# Study Guide: A Minibinder Against a Tail Terminator

Target, a tail terminator protein: MTPTQLATDLGAFLKQVHANYFSDDAQVKGNPLLVVPGFLKMKESSKEDQYPHLVIRINKIEDTLQGSTVQLFLIHGVYSEDVEKGWMEITNFLETTRQALLAHPVIAKRYRLVMDDKHGIDTDIPPDQAYPYWEGFMTVKYDIEQIREEMII
Starting minibinder, 92 residues: SEELTEEERERVSRLAAFVMVPIRSFIRFLIKKNNGSGDISSISPSEIEDIMDFYIEMGLGKGDLDDSDPAIQKALDDLVRSELEAFLDELR

Computed backbone of the complex, before any changes:
Amino acid sequence: MTPTQLATDLGAFLKQVHANYFSDDAQVKGNPLLVVPGFLKMKESSKEDQYPHLVIRINKIEDTLQGSTVQLFLIHGVYSEDVEKGWMEITNFLETTRQALLAHPVIAKRYRLVMDDKHGIDTDIPPDQAYPYWEGFMTVKYDIEQIREEMII
Amino acid sequence: SEELTEEERERVSRLAAFVMVPIRSFIRFLIKKNNGSGDISSISPSEIEDIMDFYIEMGLGKGDLDDSDPAIQKALDDLVRSELEAFLDELR
Repeated sequence: MTPTQLATDLGAFLKQVHANYFSDDAQVKGNPLLVVPGFLKMKESSKEDQYPHLVIRINKIEDTLQGSTVQLFLIHGVYSEDVEKGWMEITNFLETTRQALLAHPVIAKRYRLVMDDKHGIDTDIPPDQAYPYWEGFMTVKYDIEQIREEMII
Repeated sequence: SEELTEEERERVSRLAAFVMVPIRSFIRFLIKKNNGSGDISSISPSEIEDIMDFYIEMGLGKGDLDDSDPAIQKALDDLVRSELEAFLDELR
């Protein structure tokens, strides 16, 4: 399975995780969550609807004798005009993602979250925010199937 | 139609400053995660262009400017690109 398929499957999972909070019902909560696997590529649709978003960016692919891994950045963004609530909204958005990934370390029955002494889920909230836009970044790493020629003993 | 009013120029300037905040934050984040030591050379020019384009489009979507006006889009793009170049020079 490819890094692109991992990003797509992770996106589908995270869209479901956040479905209750970011409803598609415009009468209830405002804009639906835009989940974009890959890089921050502009969709042609609505230019006003870049928030809320969760961008799944493939950053690094590593192949070793121990296996192959994909490092991904999860870029969370929310729009909130409430100064006090904005910090809570981005923090809660990140927390919901964090809890879901820890609770479900295997995605699509084939990608395992890497958790060891040096790797896990790393969450960064920039100290400077562009009110009313709130951003948070998360780094994760997943094992993917490695296909390589075996050494014959 | 290529000339911006003074009011439009001021609004473009404020929007450029606004979108530069998340652009700088994301670039700093990428540098931290790619190298651990803050080396800007780990980010390709095409990645920087993609970051700029995303946040410009996000800013235009939330601004009170006519986002279909090519003069406004060009003015914002030029200003953000100039600010981004200055920021990248500081990191080198």

The site studied here is mostly a strand surface with loops at its edge. Its strands offer greasy and aromatic side chains (Val55, Phe73, Ile75, Tyr133, Phe137, Met138) beside charged ones (Arg57, Asp122, Asp124, Glu135), and its loops include Met42, Lys47, Asp49, Gln50, Tyr51, Pro126 and Ala130. All structures and binding outcomes in this document are computational predictions; none has been measured in a laboratory, and whether any of these designs really binds is unknown.

Each variant is compared with the parent, the best design so far. At the outset the parent is the starting minibinder, for which the model finds no reliable placement on the target.

1. Problem: Phe29His in helix 1 and Tyr55Glu in helix 2 each replace a large aromatic side chain with a more polar one. How does the pair fare? Solution: The variant ranks worse, and the parent stays. Neither design is placed reliably, so there are no contacts to compare. The added polarity may contribute, but that is only an inference.

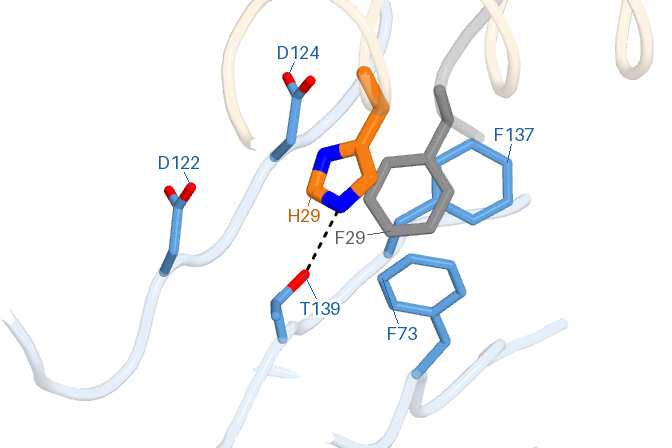
Close-up of Phe29His, with the old side chain in gray, the new one in orange and target residues, including Phe73, Asp122, Asp124, Phe137 and Thr139, in blue. Throughout, dashed lines are the polar contacts of just the one model drawn; the text follows the consensus of the predictions, so the two can differ.

2. Problem: Val21Tyr puts a bulky aromatic in helix 1, while Tyr55Gln removes one from helix 2. Does the exchange help? Solution: No, this variant also ranks worse than the unchanged parent. The placement is still unreliable, so the contacts cannot say which mutation matters.

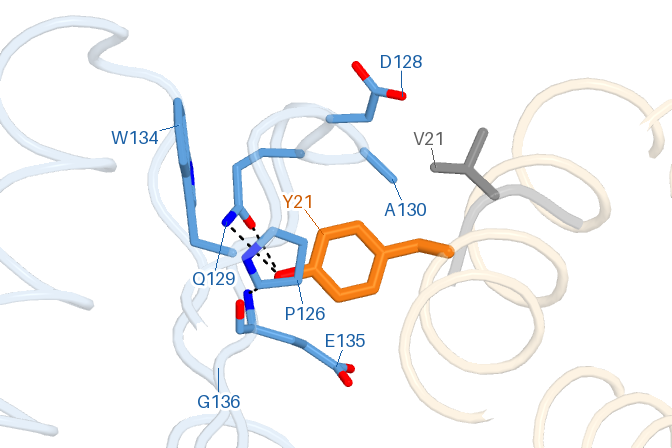
Close-up of Val21Tyr near target residues Pro126, Asp128, Gln129, Ala130 and Glu135.

3. Problem: Phe29Val trims an aromatic in helix 1 to a small aliphatic, and Asn34Tyr adds an aromatic further along the same helix. What is the net effect? Solution: There is essentially none: the variant ranks level with the parent, which is kept. With no dependable pose before or after, it stays open whether both changes are neutral or offset each other.

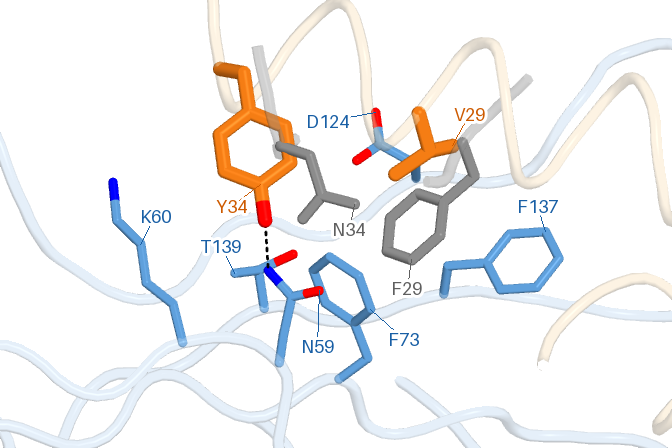
Close-up of Phe29Val and Asn34Tyr near target residues Asn59, Lys60, Phe73, Asp124, Phe137 and Thr139.

4. Problem: Leu30Glu gives helix 1 a negative charge in place of a greasy side chain, and Ile51Met swaps one greasy side chain for another in helix 2. Which way does the ranking move? Solution: The variant ranks worse, so the parent stands. No trustworthy contacts exist on either side. The new charge is the more drastic change and may be the costly one, but the two mutations are not tested apart.

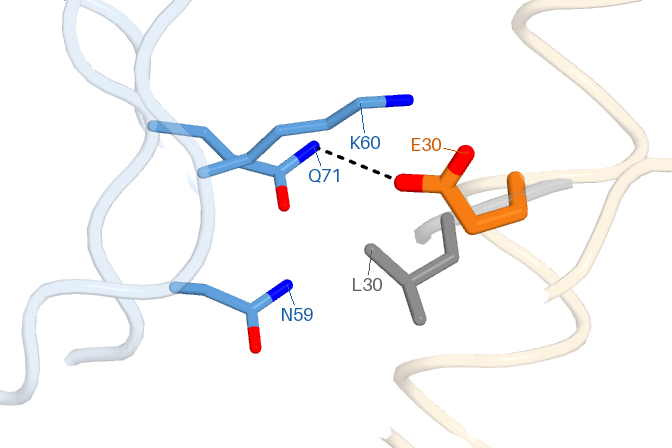
Close-up of Leu30Glu, with the old binder laid onto the new pose, near target residues Asn59, Lys60 and Gln71.

5. Problem: In helix 2, Glu47Met replaces a charge with a long, greasy side chain, and Ile51Val shortens an aliphatic one. What happens? Solution: The variant ranks far better and becomes the parent. The model now places the binder with confidence. Met47 lies against the target's Arg57, Asn59 and Phe73, while Val51 has no lasting contact. Met47 plausibly helps by covering part of Phe73, although Ile51Val is not ruled out as a contributor.

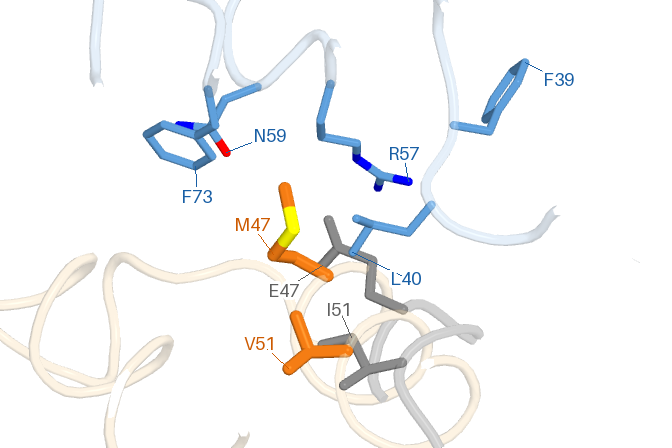
Close-up of Glu47Met and Ile51Val near target residues Phe39, Leu40, Arg57, Asn59 and Phe73.

6. Problem: Ser25Ile in helix 1 and Met58Trp in helix 2 both enlarge a side chain. Does more bulk help? Solution: Not in this prediction: the variant ranks far worse, and the parent is kept. In the parent, Ser25 nestles against Pro126 and Phe137 of the target, and Met58 against Tyr51 and Tyr133. The variant loses its reliable placement altogether. The larger side chains may not fit where the smaller ones did, but which of them does the harm is unresolved.

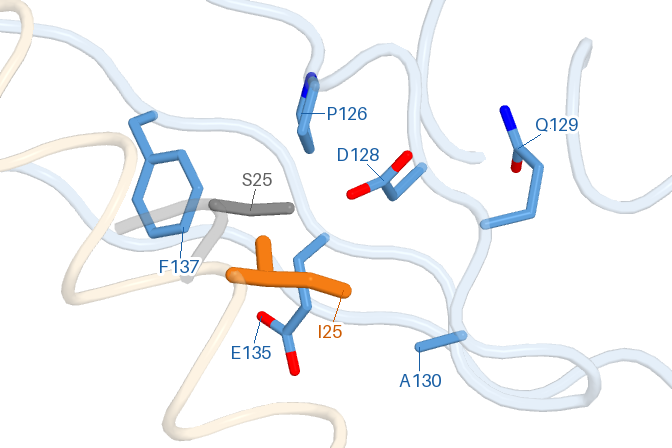
Close-up of Ser25Ile near target residues Pro126, Asp128, Gln129, Ala130, Glu135 and Phe137.

7. Problem: Asp50Arg reverses a charge in helix 2, and Tyr55Ile turns an aromatic with a hydroxyl into a plain aliphatic. What follows? Solution: The pair is predicted to weaken binding severely, and the parent remains. In that parent, Asp50 forms a salt bridge with the target's Arg57, and Tyr55 both hydrogen-bonds to Glu135 and rests against it. The variant has no dependable pose. Arginine would set like charge against Arg57, and isoleucine cannot replace the tyrosine's hydrogen bond, so either loss could matter.

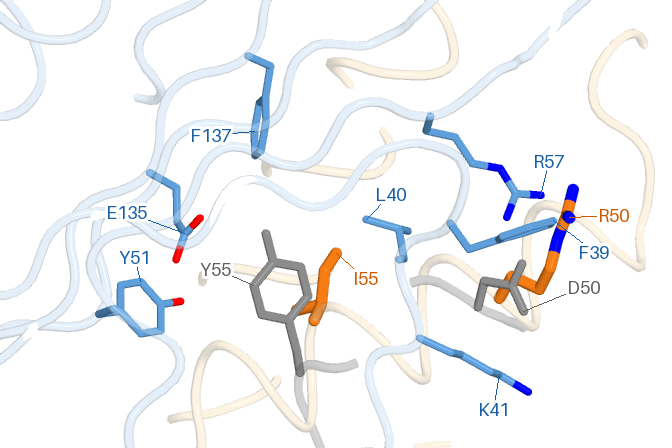
Close-up of Asp50Arg and Tyr55Ile, with the variant laid onto the earlier design's pose, near target residues Tyr51, Arg57, Glu135 and Phe137.

8. Problem: In helix 1, Phe18Leu makes a greasy side chain smaller, and Lys33Gln exchanges a positive charge for a neutral polar group. Gain or loss? Solution: A gain: the variant ranks better and is the new parent. Leu18 keeps the contacts Phe18 had with Ala130 and Tyr133. Gln33 stays against Phe73, as Lys33 did, and adds hydrogen bonds to Asp122 and Thr139. Elsewhere, the binder's Lys62 gains a salt bridge with Asp49. The new polar contacts are a reasonable explanation, but the mutations come as a pair.

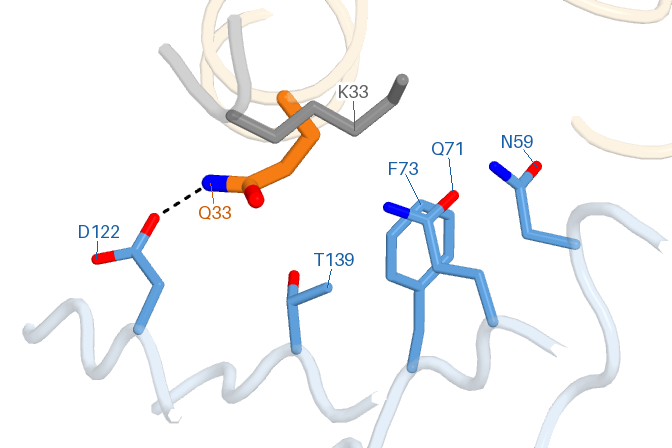
Close-up of Lys33Gln near target residues Asn59, Gln71, Phe73, Asp122 and Thr139.

9. Problem: Asp53His in helix 2 removes a negative charge, while Asp67Glu, in a loop, keeps the charge on a longer side chain. Is either noticed? Solution: Together they leave the ranking about where it was, and the parent is retained. Asp53 has no lasting contact, and His53 only grazes the target's Lys41. Asp67 has a light contact with Lys47 that Glu67 lacks, and Met47 no longer reaches Asn59. Such small shifts fit a flat result.

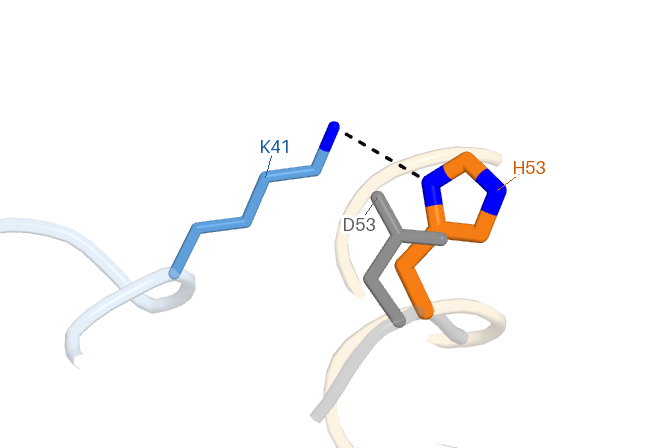
Close-up of Asp53His near target residue Lys41.

10. Problem: The same two positions change again, this time as Asp53Pro and Asp67Asn. Does different chemistry alter the verdict? Solution: Again the ranking hardly moves, and the parent carries on. Pro53 now rests on Lys41, and Asn67 keeps the light touch on Lys47. Phe26, Val51 and Phe54 of the binder all gain contact with the target's Phe39, yet Leu18 loses Tyr133. The contacts do not explain why these gains bring no improvement.

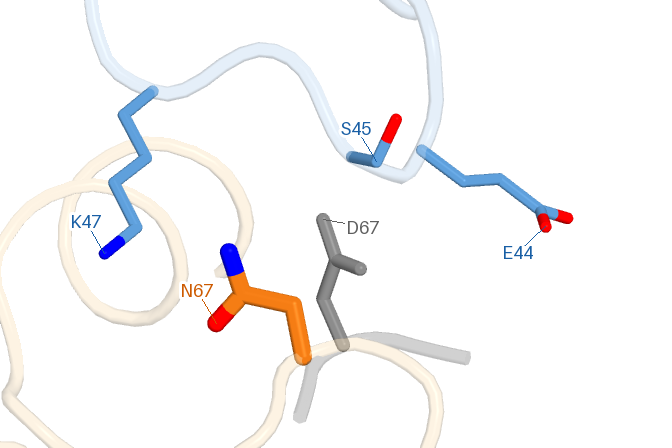
Close-up of Asp67Asn near target residues Glu44, Ser45 and Lys47.

11. Problem: In helix 2, Phe54Arg trades an aromatic for a charge, and Glu57Leu trades a charge for a greasy group. Do they balance? Solution: They do not; the variant ranks worse, and the parent holds. Phe54 covers His53 and Val55 of the target. Arg54 keeps His53, adding a hydrogen bond, but gives up Val55. Glu57 has only faint contact with Lys43, Ser46 and Gln50, whereas Leu57 sits firmly on Gln50. Leu18 also loses Tyr133. A charged side chain probably suits the greasy Val55 poorly, though Glu57Leu may share the blame.

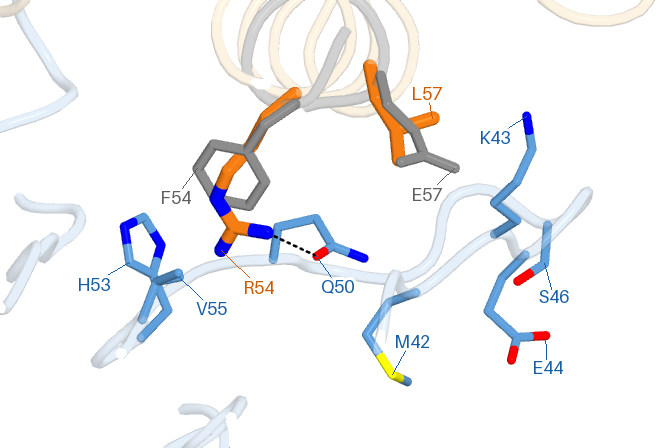
Close-up of Phe54Arg and Glu57Leu near target residues Met42, Lys43, Ser46, Gln50, His53 and Val55.

12. Problem: Phe29Lys in helix 1 and Met58Glu in helix 2 both turn a greasy side chain into a charged one. Can new charge pairs pay for that? Solution: Apparently not: the variant ranks far worse, and the parent stays. Lys29 does form salt bridges with Asp122 and Asp124 and a hydrogen bond to Thr139, but it gives up Phe29's contacts with Phe73 and Met138. Glu58 touches Gln50 instead of Tyr51, where Met58 sat. Met47's contact with Phe73 and the Lys62 salt bridge also go. The lost greasy contact likely outweighs the added charge pairs, with neither mutation isolated.

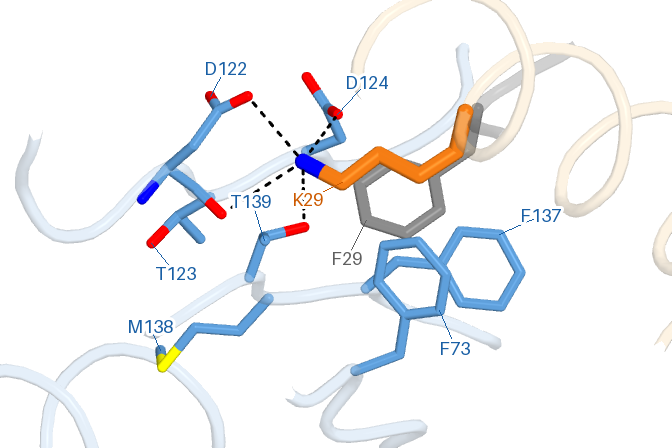
Close-up of Phe29Lys near target residues Phe73, Asp122, Asp124, Phe137, Met138 and Thr139.

13. Problem: Leu30Ile in helix 1 only reshapes an aliphatic side chain, and Phe54Met in helix 2 replaces a rigid aromatic with a flexible greasy chain. Is this too subtle to register? Solution: No, it is predicted to strengthen binding, and the variant becomes the parent. Ile30 keeps Leu30's contact with Phe73. Met54 leaves His53 and Val55 for Ile75. In the loop after helix 2, Leu60 now meets Tyr51 and Tyr133, and the backbone of Gly61 hydrogen-bonds to Tyr133. Against this, Met47 loses Asn59 and Phe73, and Lys62 loses Asp49. The loop contacts may tip the balance, but credit cannot be divided between the mutations.

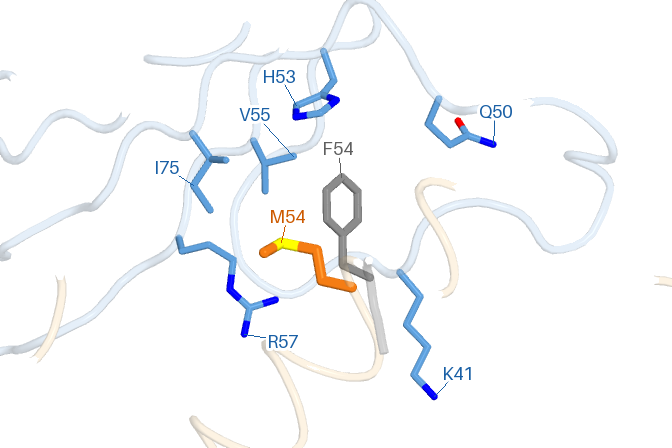
Close-up of Phe54Met near target residues His53, Val55, Arg57 and Ile75.

14. Problem: Pro22Ser in helix 1 and Gly61Asn in the loop both introduce polar side chains. Do they add useful hydrogen bonds? Solution: One appears, but the variant ranks worse, and the parent is kept. Ser22 hydrogen-bonds to Glu135, where Pro22 made only slight contact with Ala130, Glu135 and Phe137. Asn61 rests on Lys47 and Gln50 but loses the backbone hydrogen bond to Tyr133. Leu60 drops away from Tyr51 and Tyr133, and Lys62 takes its place there. Losing Leu60's greasy contact with two aromatics is a plausible cost.

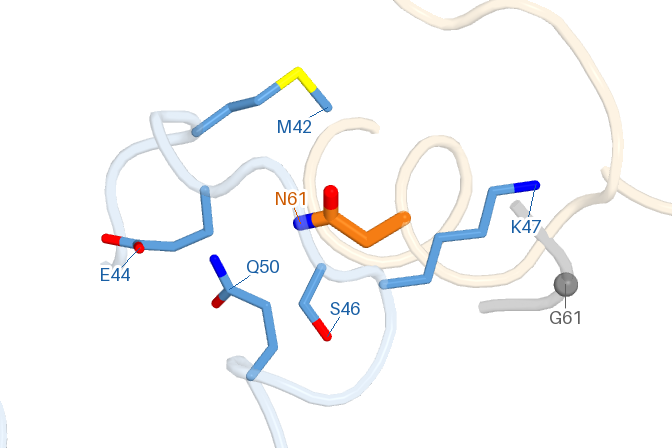
Close-up of Gly61Asn, with the old binder laid onto the new pose, near target residues Met42, Ser46, Lys47 and Gln50.

15. Problem: Phe26Met in helix 1 and Tyr55Leu in helix 2 each replace an aromatic with an aliphatic or sulfur-containing greasy chain. Are greasy side chains interchangeable here? Solution: Seemingly not: the variant ranks far worse, and the parent is unchanged. Met26 keeps Ile75 and Phe137 but loses Phe73. Leu55 only skims Glu135, which Tyr55 covered more fully. The Leu60 contacts and the Gly61 hydrogen bond vanish too, while Lys62 turns to Tyr79 and Tyr133. Reduced aromatic surface may explain part of the drop.

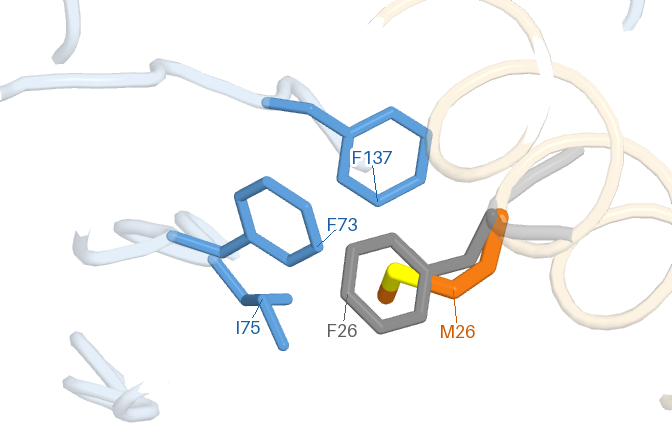
Close-up of Phe26Met near target residues Phe73, Ile75 and Phe137.

The best design is therefore the variant from problem 13, which ranks far better than the starting minibinder. It carries Phe18Leu, Leu30Ile, Lys33Gln, Glu47Met, Ile51Val and Phe54Met.

Final minibinder: SEELTEEERERVSRLAALVMVPIRSFIRFIIKQNNGSGDISSISPSMIEDVMDMYIEMGLGKGDLDDSDPAIQKALDDLVRSELEAFLDELR

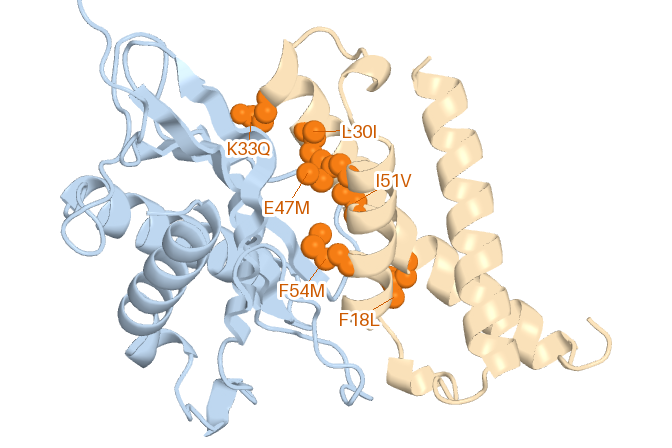
The whole final complex, with the target in pale blue, the binder in pale orange and the side chains that differ from the start shown as orange spheres.

What does this target want from a binder? The predictions favor a greasy face on helix 1: Phe26 and Phe29 against Phe73 and Phe137, an aliphatic residue at 30, and small or modest side chains at 18, 21 and 25 near Ala130 and Pro126. Gln33 suits the polar edge at Asp122 and Thr139. On helix 2 they favor Asp50 opposite Arg57, methionine at 54 and 58, and tyrosine at 55, where all four replacements tried rank worse, though always alongside another mutation. In the loop, Leu60 and Gly61 serve Tyr51 and Tyr133. Positions 53 and 67 look tolerant. Met47 arrives with the largest gain, yet its contacts with Asn59 and Phe73 later disappear, so its lasting role is uncertain. The predictions advise against charge at 29, 30, 54 or 58, extra bulk at 21, 25 or 58, and a positive charge at 50. Because every variant pairs two mutations, these are leanings rather than rules for single positions.